A tyrosine on a strand of the target, with a proline immediately after it, lay at the centre of this binding site. The target was the UPF0235 protein Pfl04_08770 from Actinomycetes, and the binder was a nanobody. All structures and binding effects described here were computed, and none was measured.

Target sequence: MFTIAVRVKPGSSRTRVGGSYPGPHGPALVVAVNAPAVDGRATEAARRAIAEALELRAGAVTLRTGAASRDKVFEVEQPPPDLAERVSRLRDPAR

Starting nanobody: EVQLVESGGGLVQPGGSLTLSCAASGFTLSNYLMAWYRQAPGKKRELVAGIDISGNTVYMDSVKGRFTISRDNAKNSVYLQMNSLRAEDTAVYYCARVDDQDDVDPFTWHWGQGTLVTVSS

In silico complex, binder last:
């Protein structure tokens, strides 16, 4: 079982996955989404964006905690062996 | 005007210690999430440690057990105690104020000018 601490920015002009935020669950991957924080829309958009950015099938990523919070933890089913490295590359963007 | 001024960087031998300070002005530091980031030559800027309004702390894995972030509200300052320093800790260290909990784009935050830490035998 593999978990990813995430900080979601809803209502962004575009979807972007990258950057590191000092979140309550540890260093968090920043996920900006073009979806409002309404009825779980931002959460679902973040889930899909994470799966895409980490090259995982959409069904492999599920929310563990933080349904009503921007500080979320996602779980990855059957994580590939290099998943931690993939996450690390995204958390520390060049910019 | 919001200002953050880092100090305490310098040249230190491996295994040594340094304390970095970040003096804040123009705002009450205890009302904000504060963080230390670092950037080594040719590398991306990375989160080192953070401290929230309640005093909860977060650390990158490679510094856990060696670095401690703290703050002194009376002095309006945040600190990074760095012990057991290694060559890989060589970087410019930046203090940051996270300006909006809804805005996770670091380019919109307030940053200090940085203080250089060099770990060399």

Numbering is sequential along each chain and follows no antibody scheme. In the starting model, target Tyr21 was surrounded by Leu33 of CDR1 and by Val98, Val104 and Trp109 of CDR3, while target Pro22 met binder Leu33, Leu47 and Val58. Each variant was compared with its parent, the best design up to that point.

## Variant 1

The prediction for p.Leu33Val + p.Pro106Glu was a large gain in affinity, making this the new parent. The shorter Val33 still packed against target Tyr21 and Pro22. Pro106 had lacked a stable partner, whereas Glu106 grazed target Lys9 and Arg16. The pose shifted, bringing framework Tyr37, Lys44 and Arg45 to target Pro93, Ser88 and Asp92, respectively. Losing the proline may have freed CDR3 to settle beside a basic surface, but neither substitution was tested alone.

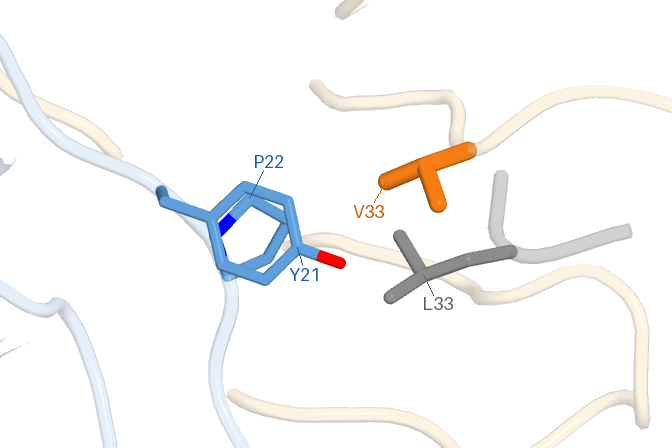
The p.Leu33Val site, with the old side chain gray, the new one orange, and target Tyr21 and Pro22 blue. In every panel, a dashed line is a polar contact in that particular model; the description keeps to bonds found in a majority of the models.

## Variant 2

Once p.Val33Leu + p.Gln101Asp + p.Trp109Leu was made, binding was expected to be far poorer. No reliable pose emerged. In the parent, the Gln101 backbone had hydrogen-bonded to target Lys9, and Trp109 had covered target Gly19, Val30 and Pro93 while bonding to the Ser20 backbone. Leucine has neither the breadth of an indole nor its hydrogen-bond donor, a plausible part of the loss.

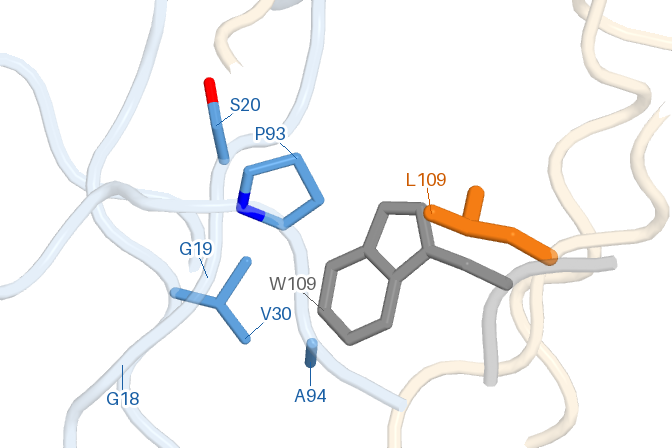
The p.Trp109Leu site with target Gly19, Ser20, Val30 and Pro93.

## Variant 3

With p.Val33Ile + p.Gly50Arg in place, predicted binding was far weaker than the parent's. The nanobody could not be placed with confidence. Val33 had rested on target Tyr21 and Pro22, and Gly50 of CDR2 had just reached that proline, so there may have been little room to enlarge them.

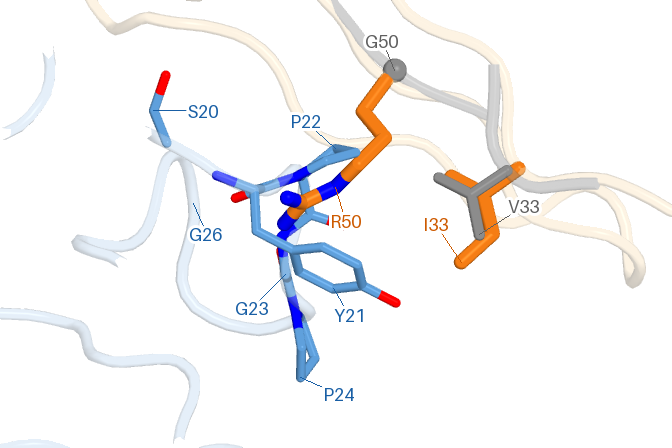
Substitutions p.Val33Ile + p.Gly50Arg, laid onto the parent's pose near target Tyr21 and Pro22.

## Variant 4

The computed verdict on p.Val33Ile + p.Ala35Phe + p.Asp105Leu was greatly reduced binding. The pose was uncertain. Asp105 had hydrogen-bonded to target Ser12 and Ser13, a polar loop that offers leucine little. Binder Val33 and Ala35 had both bordered target Pro22, where added bulk could also have interfered.

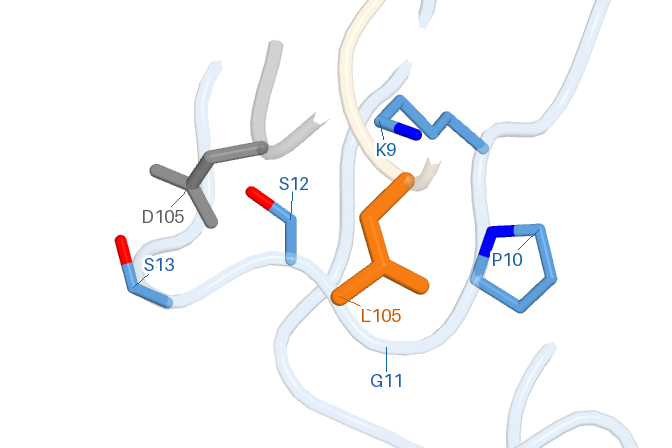
Substitution p.Asp105Leu, laid onto the parent's pose near target Ser12 and Ser13.

## Variant 5

Against the parent, p.Val58Tyr + p.Asp105Pro + p.Trp109Leu was predicted to lose heavily on binding. In a shifted pose, Tyr58 bonded to the backbone of target Pro22 and reached Gly23 and Pro24. However, Pro105 lay against target Arg16 instead of the serines, Leu109 held no lasting contact, and binder Tyr37 lost its bond to target Ser20. These losses apparently outweighed the new CDR2 contacts.

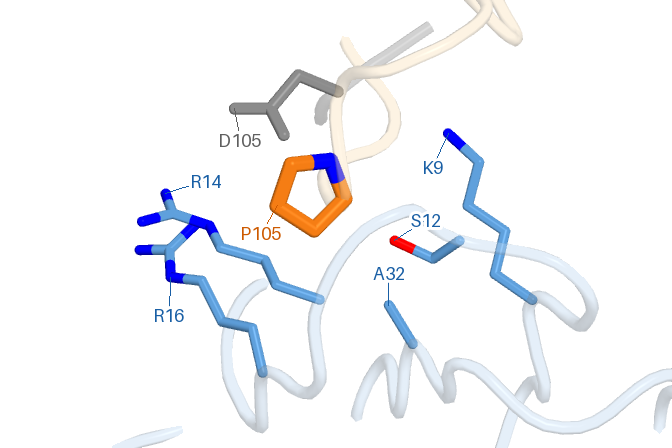
Substitution p.Asp105Pro near target Ser12 and Arg16, with the parent laid onto the new pose.

## Variant 6

For p.Tyr59Asp + p.Phe107Tyr, modelled affinity declined steeply. Binder position 59 only brushed target Pro27, before and after. Phe107 had lain against target Arg7, Lys9, Tyr21 and Val30, but Tyr107 kept only Lys9 and Val30, and binder Trp109 lost its bond to target Ser20. The added hydroxyl may have suited this spot poorly, though Asp59 could share the blame.

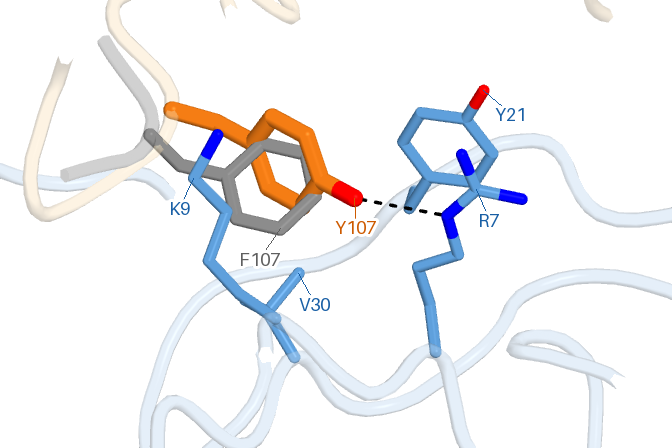
The p.Phe107Tyr site with target Arg7, Lys9, Tyr21 and Val30.

## Variant 7

Making p.Tyr59Asn + p.Val98Thr + p.Phe107Thr left expected binding much poorer. No dependable pose was found. Val98 and Phe107 had both pressed on target Tyr21, so the threonines presumably put hydroxyls where nonpolar packing had been.

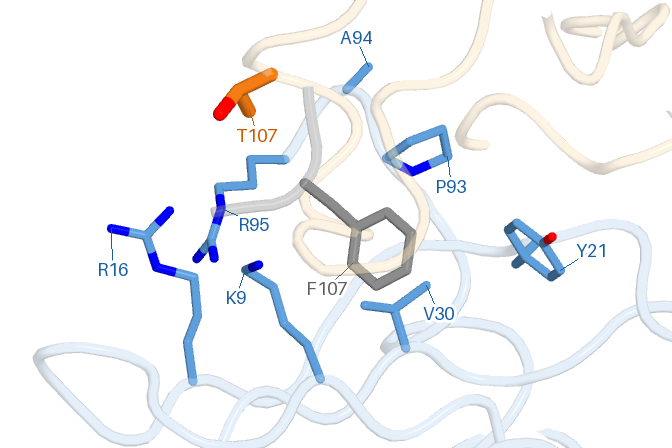
Substitution p.Phe107Thr, laid onto the parent's pose with target Lys9, Tyr21 and Val30.

## Variant 8

With p.Ala35Tyr + p.Val104Gln in place, computed binding was much weaker. The arrangement of the complex was unresolved. As in variant 4, an aromatic ring replaced the small Ala35 beside target Pro22, suggesting crowding. Val104 had bonded to target Lys9 through its backbone, which glutamine could in principle also do.

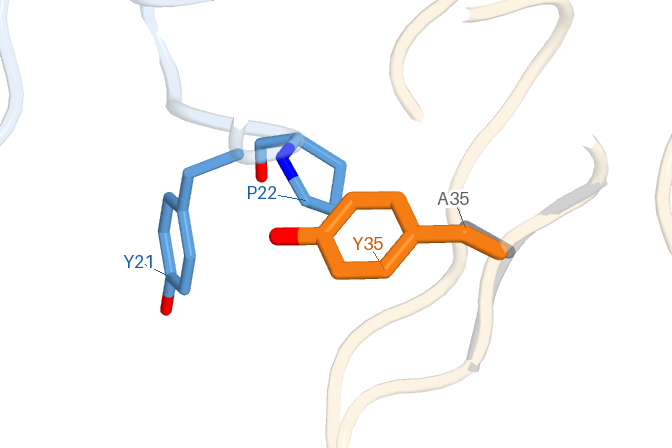
Substitution p.Ala35Tyr, laid onto the parent's pose near target Tyr21 and Pro22.

## Variant 9

The verdict on p.Asp100Glu + p.Phe107Arg was a large predicted reduction in binding. Asp100 had formed a salt bridge with target Arg7 and a hydrogen bond with Tyr21; in the shifted pose, Glu100 kept neither. Arg107 left the phenylalanine's patch and merely skimmed target Arg95. A positive charge was probably unwelcome between target Arg7 and Lys9.

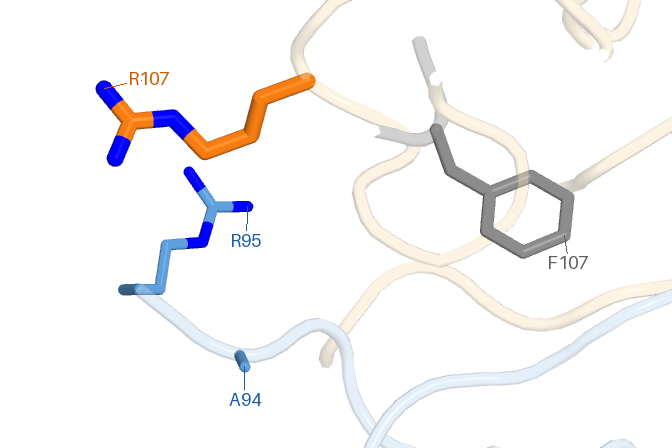
Substitution p.Phe107Arg near target Ala94 and Arg95, with the parent laid onto the new pose.

## Variant 10

Against the parent, p.Gly50Asn + p.Glu106Arg lost by a wide margin in predicted binding. Without a trustworthy pose, the old contacts suggested two causes: Arg106 reversed a charge near target Lys9 and Arg16, and Asn50 added a side chain beside target Pro22.

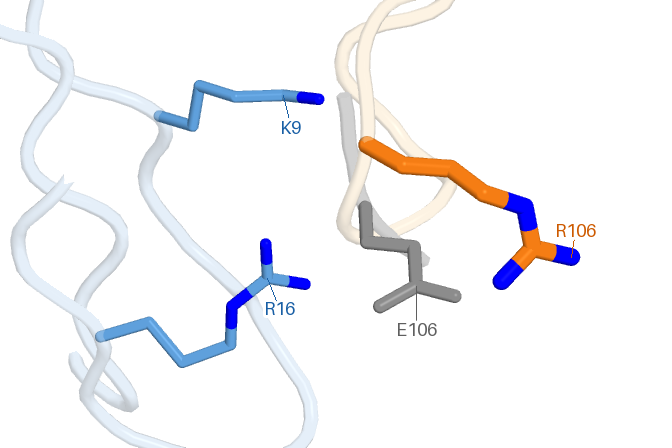
The p.Glu106Arg site with target Lys9 and Arg16.

## Variant 11

Predicted affinity for p.Tyr59Asp + p.Val104Ile fell far below the parent's. Ile104 packed against target Lys9, Val30 and Ala32 but lacked valine's backbone bond to Lys9, and binder Leu47 and Asp100 stopped packing against target Tyr21. The larger side chain may have displaced the loop. Asp59, still at the fringe of target Pro27, had also been present in variant 6, so it may have carried a cost that the contacts did not show.

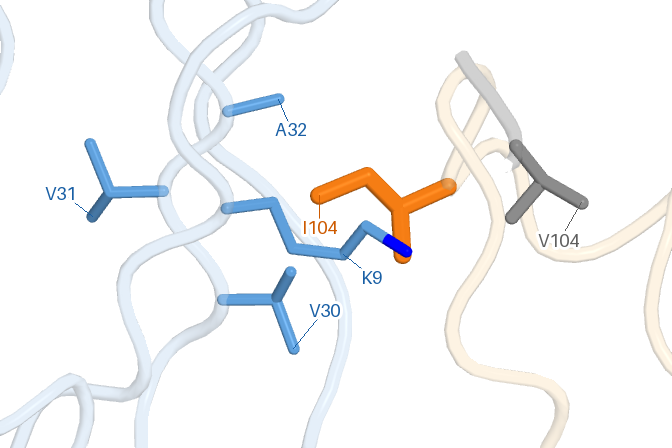
Substitution p.Val104Ile near target Lys9, Val30 and Ala32, with the parent laid onto the new pose.

## Variant 12

Once p.Gly50Ala + p.Val104Asp + p.Phe107Trp was introduced, binding was expected to be far poorer. The model gave no convincing placement. Tryptophan may have been too large for the patch by target Tyr21 and Val30, but the changes beside target Pro22 and Lys9 were equally suspect.

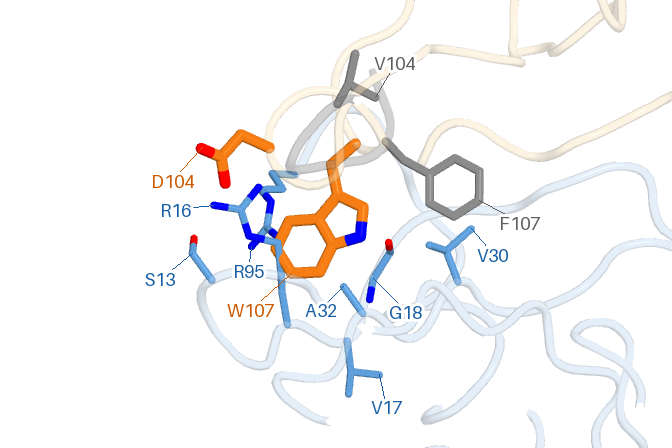
Substitutions p.Val104Asp + p.Phe107Trp, laid onto the parent's pose with target Arg16, Val30 and Ala32.

## Variant 13

With p.Met34Ala + p.Asp105Pro + p.Trp109Leu in place, modelled binding was far weaker. No clear pose formed. As in variant 5, the side chains that had bonded to target Ser13 and Ser20 were gone. Met34 had no regular target contact, but this residue usually fills the nanobody's own core.

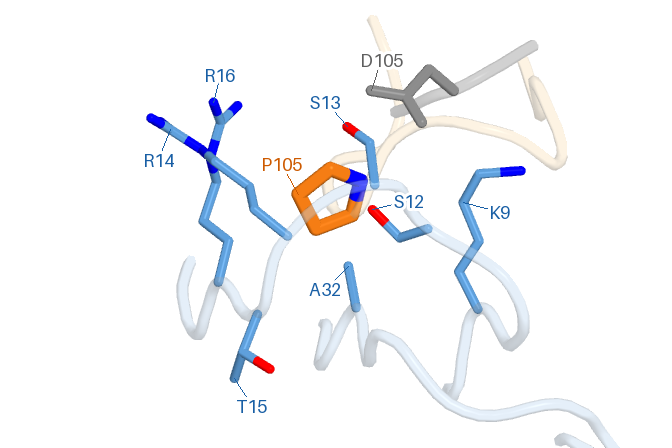
Substitution p.Asp105Pro, laid onto the parent's pose near target Ser12, Ser13 and Arg16.

## Variant 14

The computed verdict on p.Tyr59Gln + p.Asp102Leu was essentially unchanged binding, and the parent was kept. Leu102 traded a salt bridge with target Arg70 for packing against Pro10 and Arg70. Binder Asp100 picked up a bridge to that arginine, which may have compensated. Gln59 stayed at the edge of target Pro27, suggesting that the tyrosine ring was dispensable.

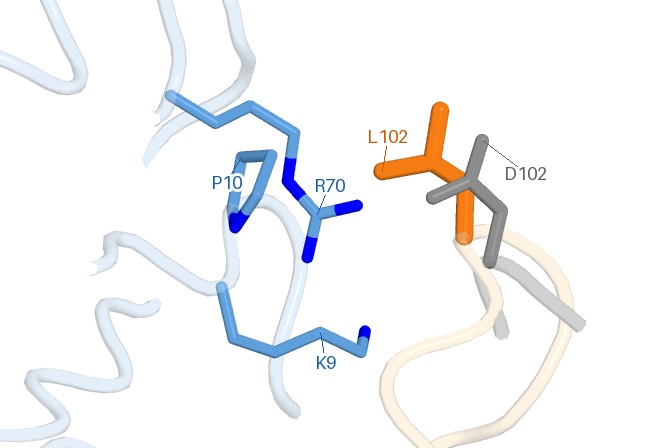
The p.Asp102Leu site with target Lys9, Pro10 and Arg70.

## Variant 15

Against the parent, p.Ile53Thr + p.Asp105Thr was predicted to win on binding, and both substitutions were carried forward. Thr105 held target Ser12 and Ser13 through its main chain, though it lost the bond to the Ser13 side chain. Binder position 53 had no persistent target contact in either form. The contacts did not explain the gain.

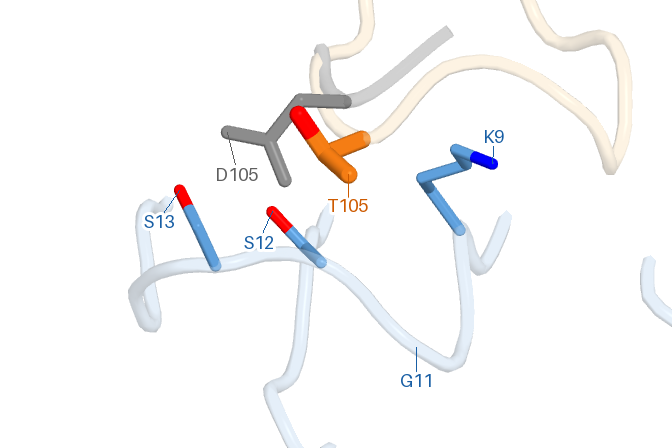
The p.Asp105Thr site with target Lys9, Gly11, Ser12 and Ser13.

## Variant 16

For p.Val33Ile + p.Val98Ile, computed affinity declined from that of the new parent. Both isoleucines lay against target Tyr21 and Pro22, whereas Val98 had reached only Tyr21. Binder Glu106 gained a salt bridge to target Arg16, while framework Arg45 came away from target Pro93. Despite the added contacts, the extra bulk may have made the nanobody sit less well.

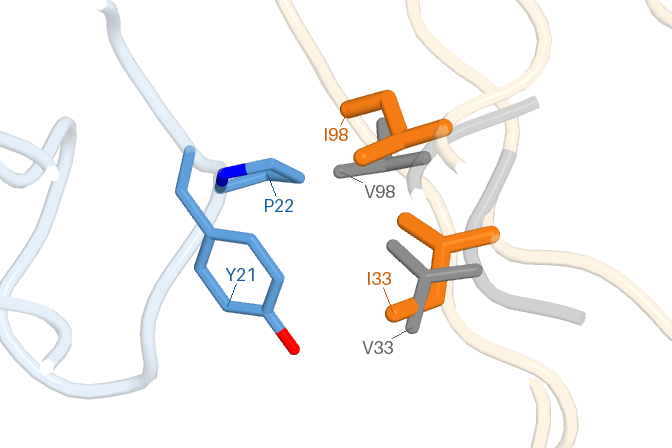
The p.Val33Ile + p.Val98Ile sites with target Tyr21 and Pro22.

## Variant 17

Once p.Asp100Ala + p.Thr105Asp + p.Phe107Ile was made, binding was expected to be better, and this became the parent. Ala100 gave up polar links to target Arg7 and Arg70 and settled against Tyr21. The restored Asp105 regained its fuller hold on target Ser13. Ile107 kept nonpolar contact with target Lys9 and Val30, and neighbouring Glu106 formed a salt bridge with target Arg14. Since aspartate at 105 reversed part of an earlier winning pair, the benefit probably depended on the rest of the loop.

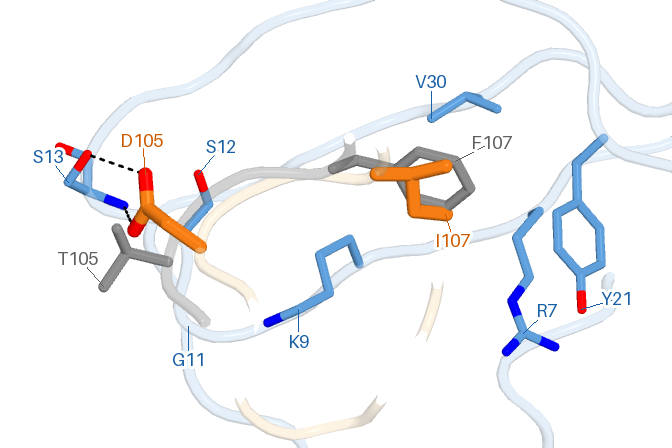
The p.Thr105Asp + p.Phe107Ile sites with target Lys9, Ser12, Ser13, Tyr21 and Val30.

## Variant 18

With p.Ala100Gly + p.Ile107Arg in place, predicted binding was far weaker than the parent's. No pose could be trusted. Glycine removed the methyl that had touched target Tyr21 and may have loosened CDR3. Arginine, as in variant 9, brought positive charge to a position that had faced target Lys9 and Val30.

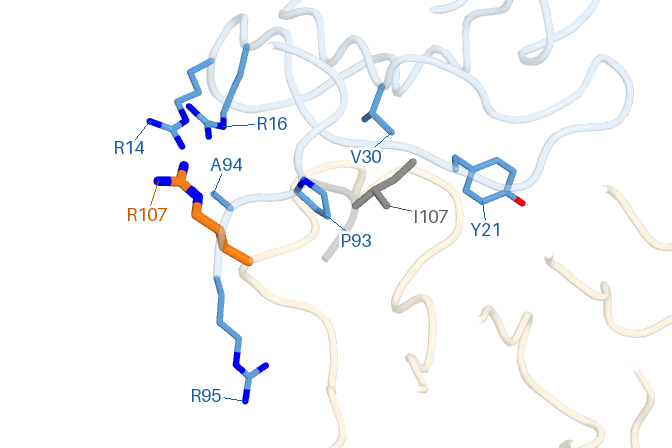
Substitution p.Ile107Arg, laid onto the parent's pose with target Arg16, Tyr21 and Val30.

## Variant 19

The verdict on p.Asp105Asn + p.Glu106Pro was sharply reduced predicted binding. The binding geometry was left undefined. Proline removed the salt bridge to target Arg14 and would have constrained the backbone, while asparagine neutralised the side chain facing target Ser13. Losing adjacent acids beside such a basic surface was probably costly.

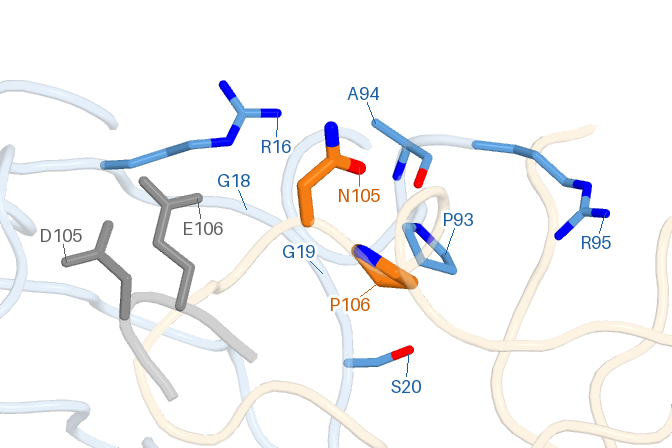
Substitutions p.Asp105Asn + p.Glu106Pro, laid onto the parent's pose with target Arg16, Ser20 and Arg95.

## The resulting design

Variant 17 was the best overall, with predicted binding far better than the start's and a confidently modelled interface. It differed from the start by p.Leu33Val + p.Ile53Thr + p.Asp100Ala + p.Pro106Glu + p.Phe107Ile.

Final sequence: EVQLVESGGGLVQPGGSLTLSCAASGFTLSNYVMAWYRQAPGKKRELVAGIDTSGNTVYMDSVKGRFTISRDNAKNSVYLQMNSLRAEDTAVYYCARVDAQDDVDEITWHWGQGTLVTVSS

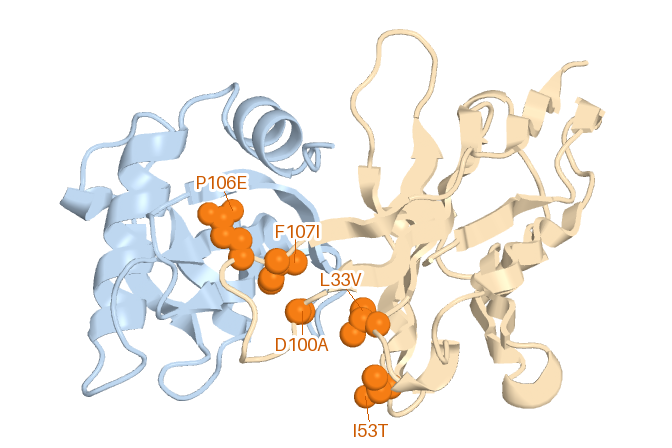
The whole final complex, with the target pale blue, the binder pale orange and side chains that differ from the start as orange spheres.

## What the predictions favored

Substitutions always came in groups, so preferences at single positions remain inferences. Around target Tyr21 and Pro22, the predictions favored modest nonpolar side chains: binder Val33, Leu47, Val58, Val98 and Ala100, with Ala35 and Gly50 kept small. They also favored isoleucine or phenylalanine at 107 against target Lys9 and Val30, and Trp109 and Tyr37 for bonding to the target Ser20 backbone and covering Pro93.

On the polar side, they favored a CDR3 with Val104 bonding through its backbone to target Lys9, aspartate or threonine at 105 against target Ser12 and Ser13, and Glu106 paired with target Arg14. The bridge from Asp102 to target Arg70 appeared replaceable. Framework Lys44 and Arg45 extended the interface to target Glu85 and Asp92.

The predictions argued against extra bulk at binder positions 33, 35, 50 and 98, replacing Val104 or Trp109, proline at 105 or 106, arginine at 106 or 107, and polar or oversized side chains at 107.